# Substitutions in a minibinder against a DUF3168 domain-containing protein

The target was a DUF3168 domain-containing protein from Burkholderiaceae, possibly a single domain of the full protein. Its site combined a helix, neighbouring strands and proline-containing loops, with charged side chains among nonpolar patches.

Target sequence: MSMIQEQLVAMLKASLSVKCYPMVAPADAPLPYVVYQRVASPVANTLDGNGNPPINQTRMQIAAWDLTYPGSQQLAASVTAAMLAWSVQNVRLMDHDDYDGDRKAYRVLQDYSIWSPPSS

The starting design was a 91-residue minibinder that met this site through helix 2, helix 3 and the loop between them.

Starting sequence: SIEELKRVVRELRREVDGIPSDVSPEDRLFAEIMKARLEEIESAVEIFLYDLENDPGDFSPEEAEEIKELYIEALERLRREMREELERRRR

Here is the predicted structure of the unmutated complex.
Amino acid sequence: MSMIQEQLVAMLKASLSVKCYPMVAPADAPLPYVVYQRVASPVANTLDGNGNPPINQTRMQIAAWDLTYPGSQQLAASVTAAMLAWSVQNVRLMDHDDYDGDRKAYRVLQDYSIWSPPSS
Amino acid sequence: SIEELKRVVRELRREVDGIPSDVSPEDRLFAEIMKARLEEIESAVEIFLYDLENDPGDFSPEEAEEIKELYIEALERLRREMREELERRRR
Repeated sequence: MSMIQEQLVAMLKASLSVKCYPMVAPADAPLPYVVYQRVASPVANTLDGNGNPPINQTRMQIAAWDLTYPGSQQLAASVTAAMLAWSVQNVRLMDHDDYDGDRKAYRVLQDYSIWSPPSS
Repeated sequence: SIEELKRVVRELRREVDGIPSDVSPEDRLFAEIMKARLEEIESAVEIFLYDLENDPGDFSPEEAEEIKELYIEALERLRREMREELERRRR
């Protein structure tokens, strides 16, 4: 059984030339790299009753990391191009540039909404 | 080890699924927050384990071991936070 997250990772690994890490990366992982994770929301289930997102929608965050700001931007552009070319329907919800003092590296965070086909 | 990681995930899933959630809106919200946080880690672990089986050269043994340790640390931190809050609520 292949989850949409596994298909996303396979596509990113095929499309990008950098390592892709699931949620966590080793402290000394060589830059550049991508980190991806699923974003789950507890609020829709408890605050407004039964309002759930569409059954086949998954939110994923993809972070493009590099030692330099231009490098992180270049990797983020590669992620954007890969997501645009991907046959699975998706839309970028936001992006945000940041610097992480602990890793001494730049990152571009991109959130995507991804729609998988209904299971049969 | 992979078996230790799987054990920790199963144990925490049972604990999270056992959180009282039908007593008050606050209890329901807490249970849903814990479930969401666990789901994010479970998804990452599932993808990681799938990758180890289907693309074994993707991570070095050292990288794979460090990633496993990071998942276990995240799971145990969530468990501690969950248990501390449950004790606080038990008045």

All structures were computed, and every binding outcome was judged from those models rather than measured. Each mutant carried one binder substitution and was compared with the running best, initially the starting design. Only substitutions giving a predicted gain were carried forward.

## 1. E66->D

E66->D, in helix 3, left predicted affinity about the same. The shorter aspartate lost a hydrogen bond to the backbone of target A27, but still lay against target P26 and near the like charge of target D28. Binder E46 also lost contact with target M3. Neither lost interaction appeared to matter much.

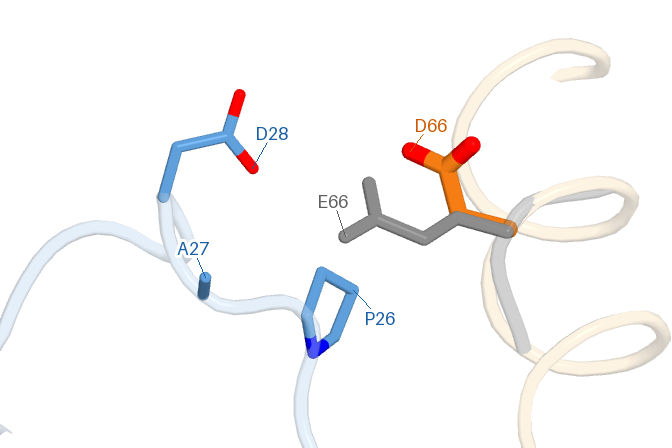
E66->D beside target P26, A27 and D28, with the old side chain in gray, the new one in orange and target residues in blue. The close-ups each come from a single predicted structure, whose polar contacts are dashed; only those that persist from model to model count as bonds in the text.

## 2. A44->G

A44->G, in helix 2, caused a large predicted loss. Alanine had rested against target P22 and M23, whereas glycine only grazed P22. Elsewhere, binder Y71 gained packing with target P22, and binder I33 lost it with target P42. Removing the methyl group probably left a gap in a close nonpolar fit, and the flexibility of glycine may also have destabilized the helix.

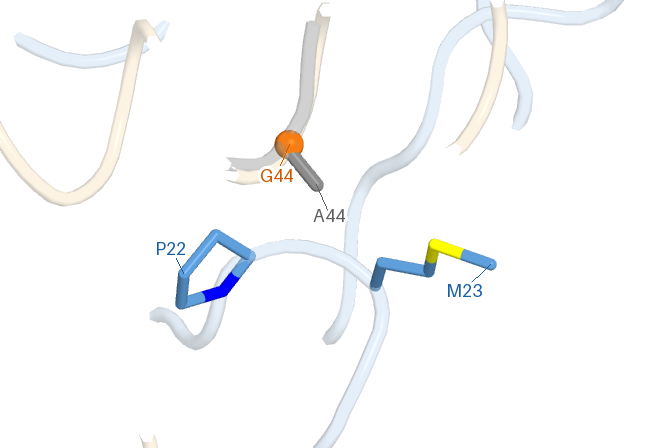
A44->G with target P22 and M23.

## 3. E40->W

Predicted affinity decreased sharply with E40->W in helix 2. Glutamate had lain along target V39 and A40 and hydrogen-bonded to the backbone of the latter. The mutant could not be placed reliably, so its contacts were unknown. Tryptophan cannot replace glutamate as a hydrogen-bond acceptor, and its rigid ring may have been too bulky so close to the target backbone.

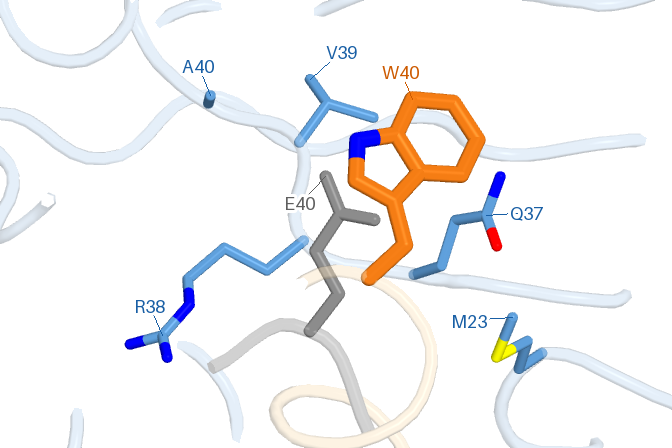
E40->W with target M23, Q37, R38, V39 and A40.

## 4. L70->E

A large predicted loss followed L70->E in helix 3. Both side chains touched target V24, so the contacts alone did not explain the result. A plausible cause was chemical mismatch: leucine suits a valine neighbour, whereas a carboxylate would give up water there without finding a polar partner.

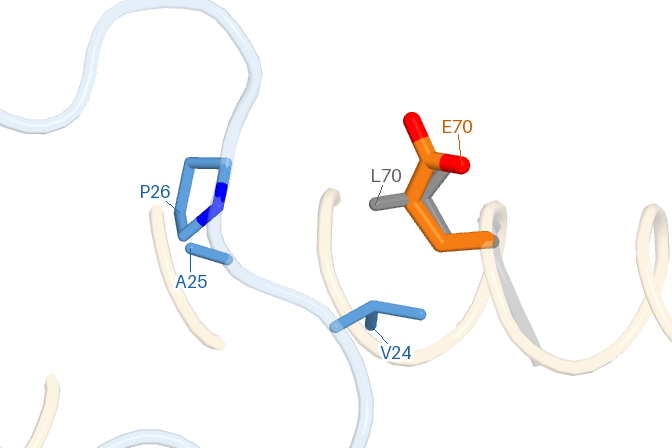
L70->E beside target V24, A25 and P26.

## 5. D58->Y

D58->Y, in the binder's connecting loop, gave a predicted gain, and this mutant became the running best. Aspartate had formed a salt bridge with target K13. Tyrosine instead packed against target K13 and K19, kept the backbone hydrogen bond to K19, and added a hydrogen bond to the backbone of target C20.

An aromatic ring can lie along the hydrocarbon portion of a lysine while its hydroxyl reaches a polar partner. The lost salt bridge was probably affordable because binder D51 and D55 also paired with target K13.

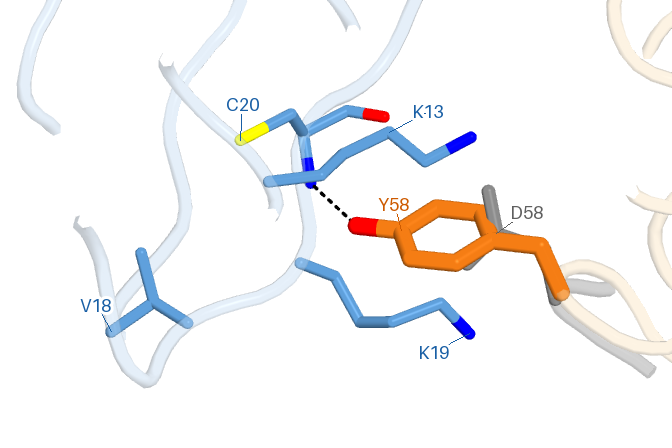
D58->Y among target K13, V18, K19 and C20.

## 6. I47->Q

Predicted affinity increased with I47->Q in helix 2, which joined Y58 in the running best. Isoleucine had contacted target Q5, V9 and Y36; glutamine kept the last two and reached target M1 in place of Q5. Binder S43 meanwhile gained hydrogen bonds to target Q5 through its backbone and side chain. The longer glutamine, unbranched near the backbone, may have preserved packing while leaving room for that polar pairing.

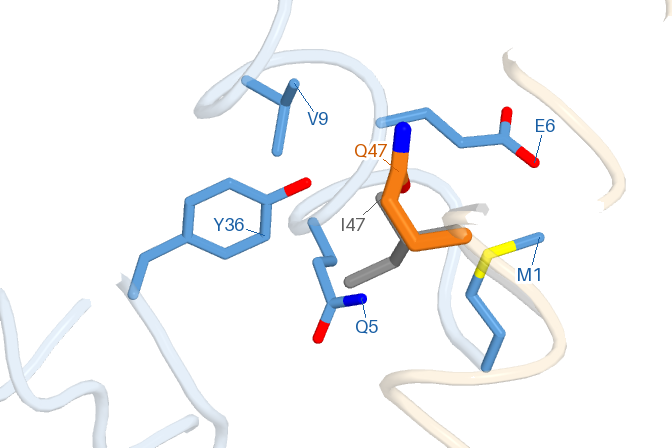
I47->Q among target M1, Q5, E6, V9 and Y36.

## 7. E46->D

E46->D, in helix 2, made no appreciable difference to predicted affinity. Aspartate still touched target M1 but lacked the hydrogen bond that glutamate had made to its backbone. Chain ends are often mobile and hydrated, which could explain why this bond seemed to be worth little.

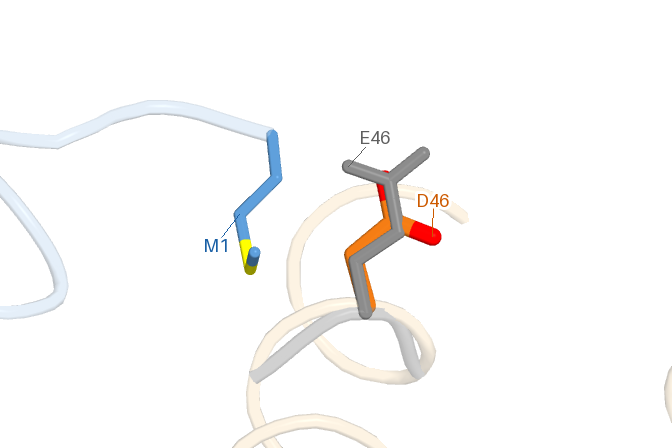
E46->D next to target M1.

## 8. E32->M

E32->M, in helix 2, brought neither a predicted gain nor a loss. Methionine retained glutamate's contact with target P42 and extended to target V43. The added nonpolar contact, at one end of the interface, may have been too exposed to help.

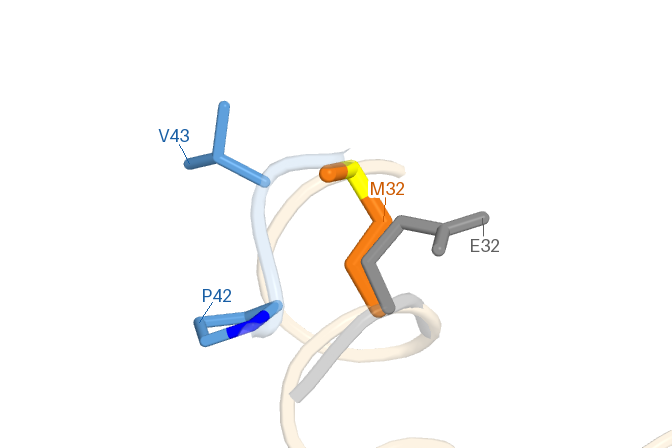
E32->M with target P42 and V43.

## 9. F48->Y

Predicted affinity held steady with F48->Y in helix 2. Phenylalanine had packed against target P22, which tyrosine only brushed. The position apparently tolerated both the added hydroxyl and the looser contact.

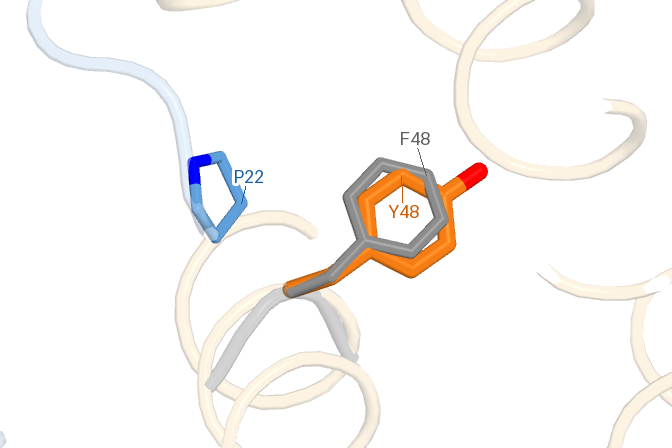
F48->Y beside target P22.

## 10. E46->L

With E46->L in helix 2, predicted affinity was essentially unchanged. Glutamate's packing and hydrogen bond with target M1 both disappeared, and leucine found no consistent partner on the target. This suggested that the packing was as dispensable as the bond.

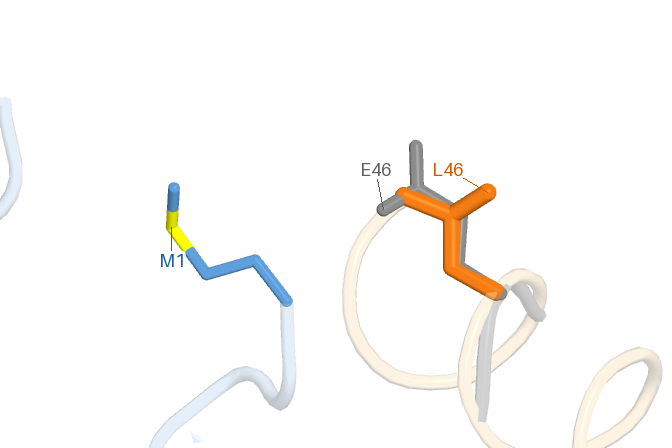
E46->L near target M1.

## 11. E32->Q

The helix 2 mutant E32->Q roughly matched the running best in predicted affinity. Glutamate had rested on target P42, while glutamine made only glancing contact with target P42 and V43. Neither negative charge nor close packing seemed necessary here.

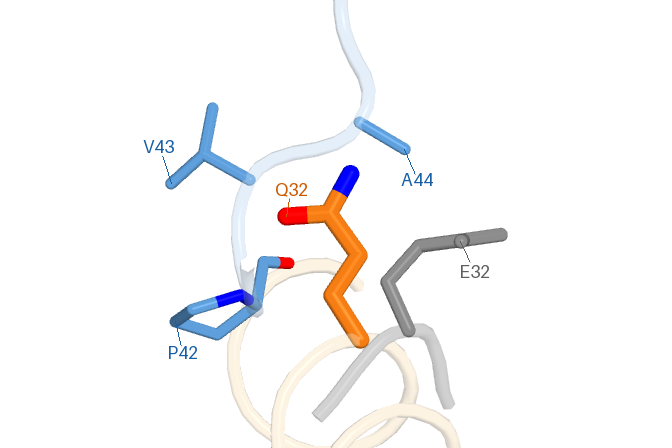
E32->Q with target P42, V43 and A44.

## 12. E39->M

E39->M, in helix 2, had little effect on predicted affinity. Methionine kept the packing against target R38 and A40 but could not form the salt bridge to R38. Binder E32 and A36 lost their contacts with target P42 and A40, respectively, and binder S43 lost its side-chain hydrogen bond to target Q5. These interactions may have contributed little, or the more hydrophobic side chain may have offset their loss.

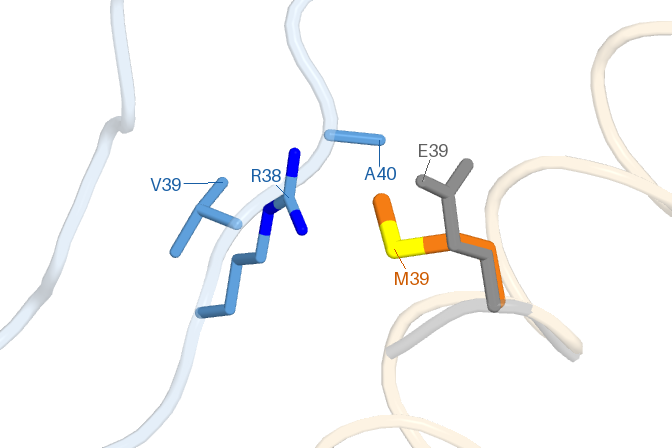
E39->M alongside target R38, V39 and A40.

## 13. Q47->T

Q47->T, in helix 2, produced a predicted loss. Threonine retained contact with target V9 and Y36 but exchanged target M1 for Q5 and E6. Binder S43 lost its backbone hydrogen bond to target Q5, and binder E46 came near the like charge of target E6. Threonine, like isoleucine, branches next to the backbone. The advantage of glutamine over both therefore probably reflected reach and shape rather than polarity alone.

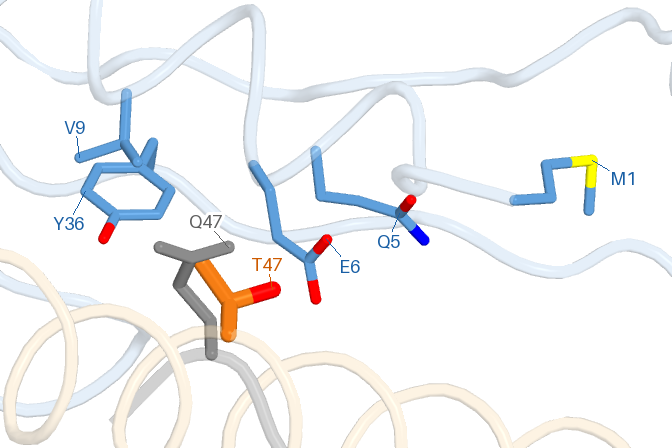
Q47->T among target M1, Q5, E6, V9 and Y36.

## 14. E46->M

No clear change in predicted affinity accompanied E46->M in helix 2. Methionine gave up glutamate's interactions with target M1 and made no lasting contact in their place. Together with the aspartate and leucine mutants, this implied that the interface depended little on this side chain.

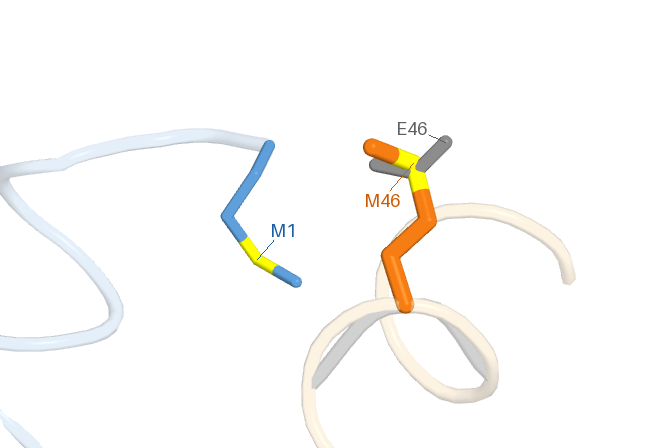
E46->M near target M1.

## 15. Y50->H

Y50->H, in helix 2, was neutral for predicted affinity. Histidine preserved tyrosine's contact with target E6 and also touched target M1. The smaller ring appeared to be an adequate replacement, with no evident benefit from the extra contact.

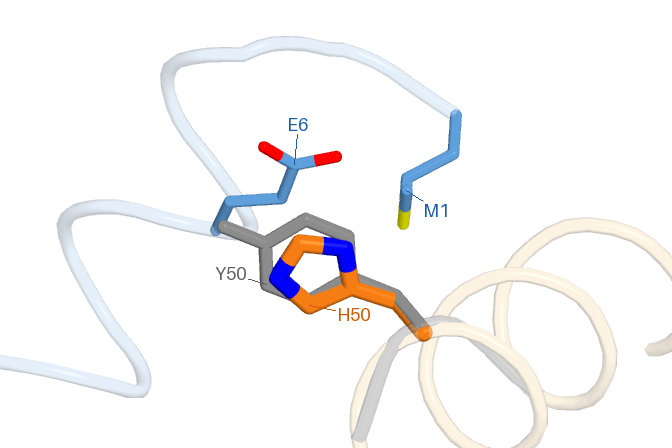
Y50->H with target M1 and E6.

## 16. E63->D

Predicted affinity stayed level after E63->D in helix 3. Glutamate had made a salt bridge with target K19 and a hydrogen bond to target Y21; the shorter aspartate lost both and settled against target P26. Binder F59 also lost contact with target K19, while binder E32 gained a hydrogen bond to target N45. Either the new contacts compensated, or the original polar pairs gained little over interacting with water.

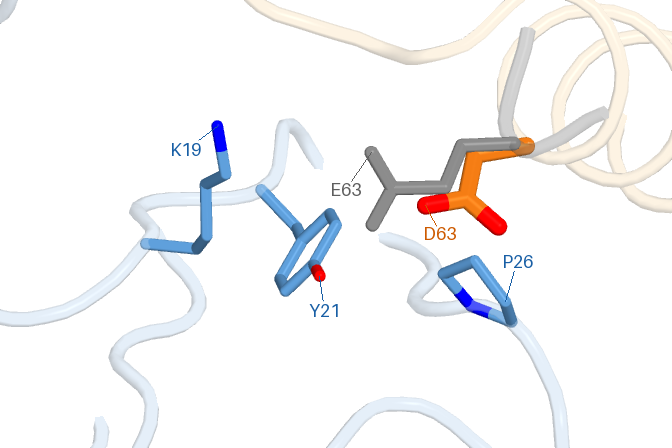
E63->D with target K19, Y21 and P26.

## 17. Y71->W

Y71->W, in helix 3, decreased predicted affinity. Tyrosine had contacted target V24 and hydrogen-bonded to the backbone of target P22. Tryptophan lost that bond and spread across target P22, M23 and V24. Broader contact thus brought no advantage, perhaps because the larger ring fitted awkwardly against this stretch of the target.

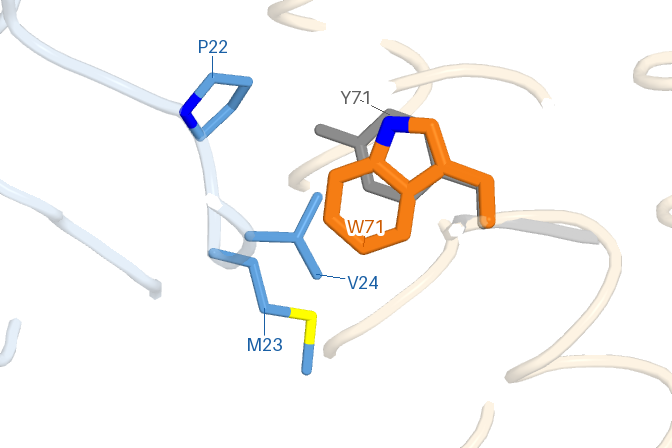
Y71->W beside target P22, M23 and V24.

## 18. Y71->L

Y71->L, at the same helix 3 position, left predicted affinity close to that of the running best. Leucine kept the contact with target V24 but lost the hydrogen bond to target P22. Binder F59 and I67 also lost contact with target K19 and V24, respectively. Since leucine managed without the bond, the predicted loss with tryptophan more likely arose from its bulk or shape.

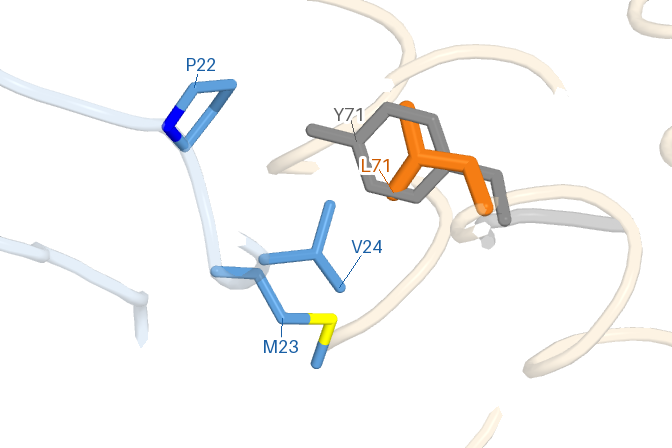
Y71->L beside target P22, M23 and V24.

## The final design and what the predictions favored

The overall best design was mutant 6, which carried D58->Y and I47->Q. It showed a large predicted gain over the starting design, and its interface was modelled with confidence.

Final sequence: SIEELKRVVRELRREVDGIPSDVSPEDRLFAEIMKARLEEIESAVEQFLYDLENDPGYFSPEEAEEIKELYIEALERLRREMREELERRRR

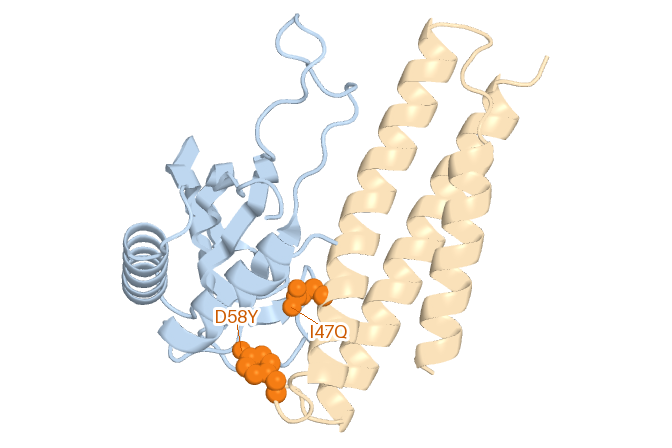
The whole final complex, with the target in pale blue, the binder in pale orange and the substituted binder side chains Q47 and Y58 as orange spheres.

The predictions favored tyrosine at binder position 58, where it could pack against target K13 and K19 and hydrogen-bond to the nearby backbone. At binder position 47 they favored glutamine over side chains branched at the beta carbon, apparently because it covered target V9 and Y36 while letting binder S43 pair with target Q5.

Three original binder residues also appeared to carry the interface, although each was tested with only one replacement: E40 as a slender hydrogen-bond acceptor at the backbone of target A40, A44 as a small nonpolar group against target M23, and L70 as a hydrophobic partner for target V24. Either tyrosine or leucine served at binder position 71. Binder positions 32, 39, 46, 48, 50, 63 and 66 tolerated the substitutions tried without a predicted gain.

The predictions disfavored glycine at binder position 44, a negative charge at 70, threonine at 47 and tryptophan at 40 or 71. Overall, they favored side chains whose size, shape and polarity matched the local target surface over those that simply touched more of it.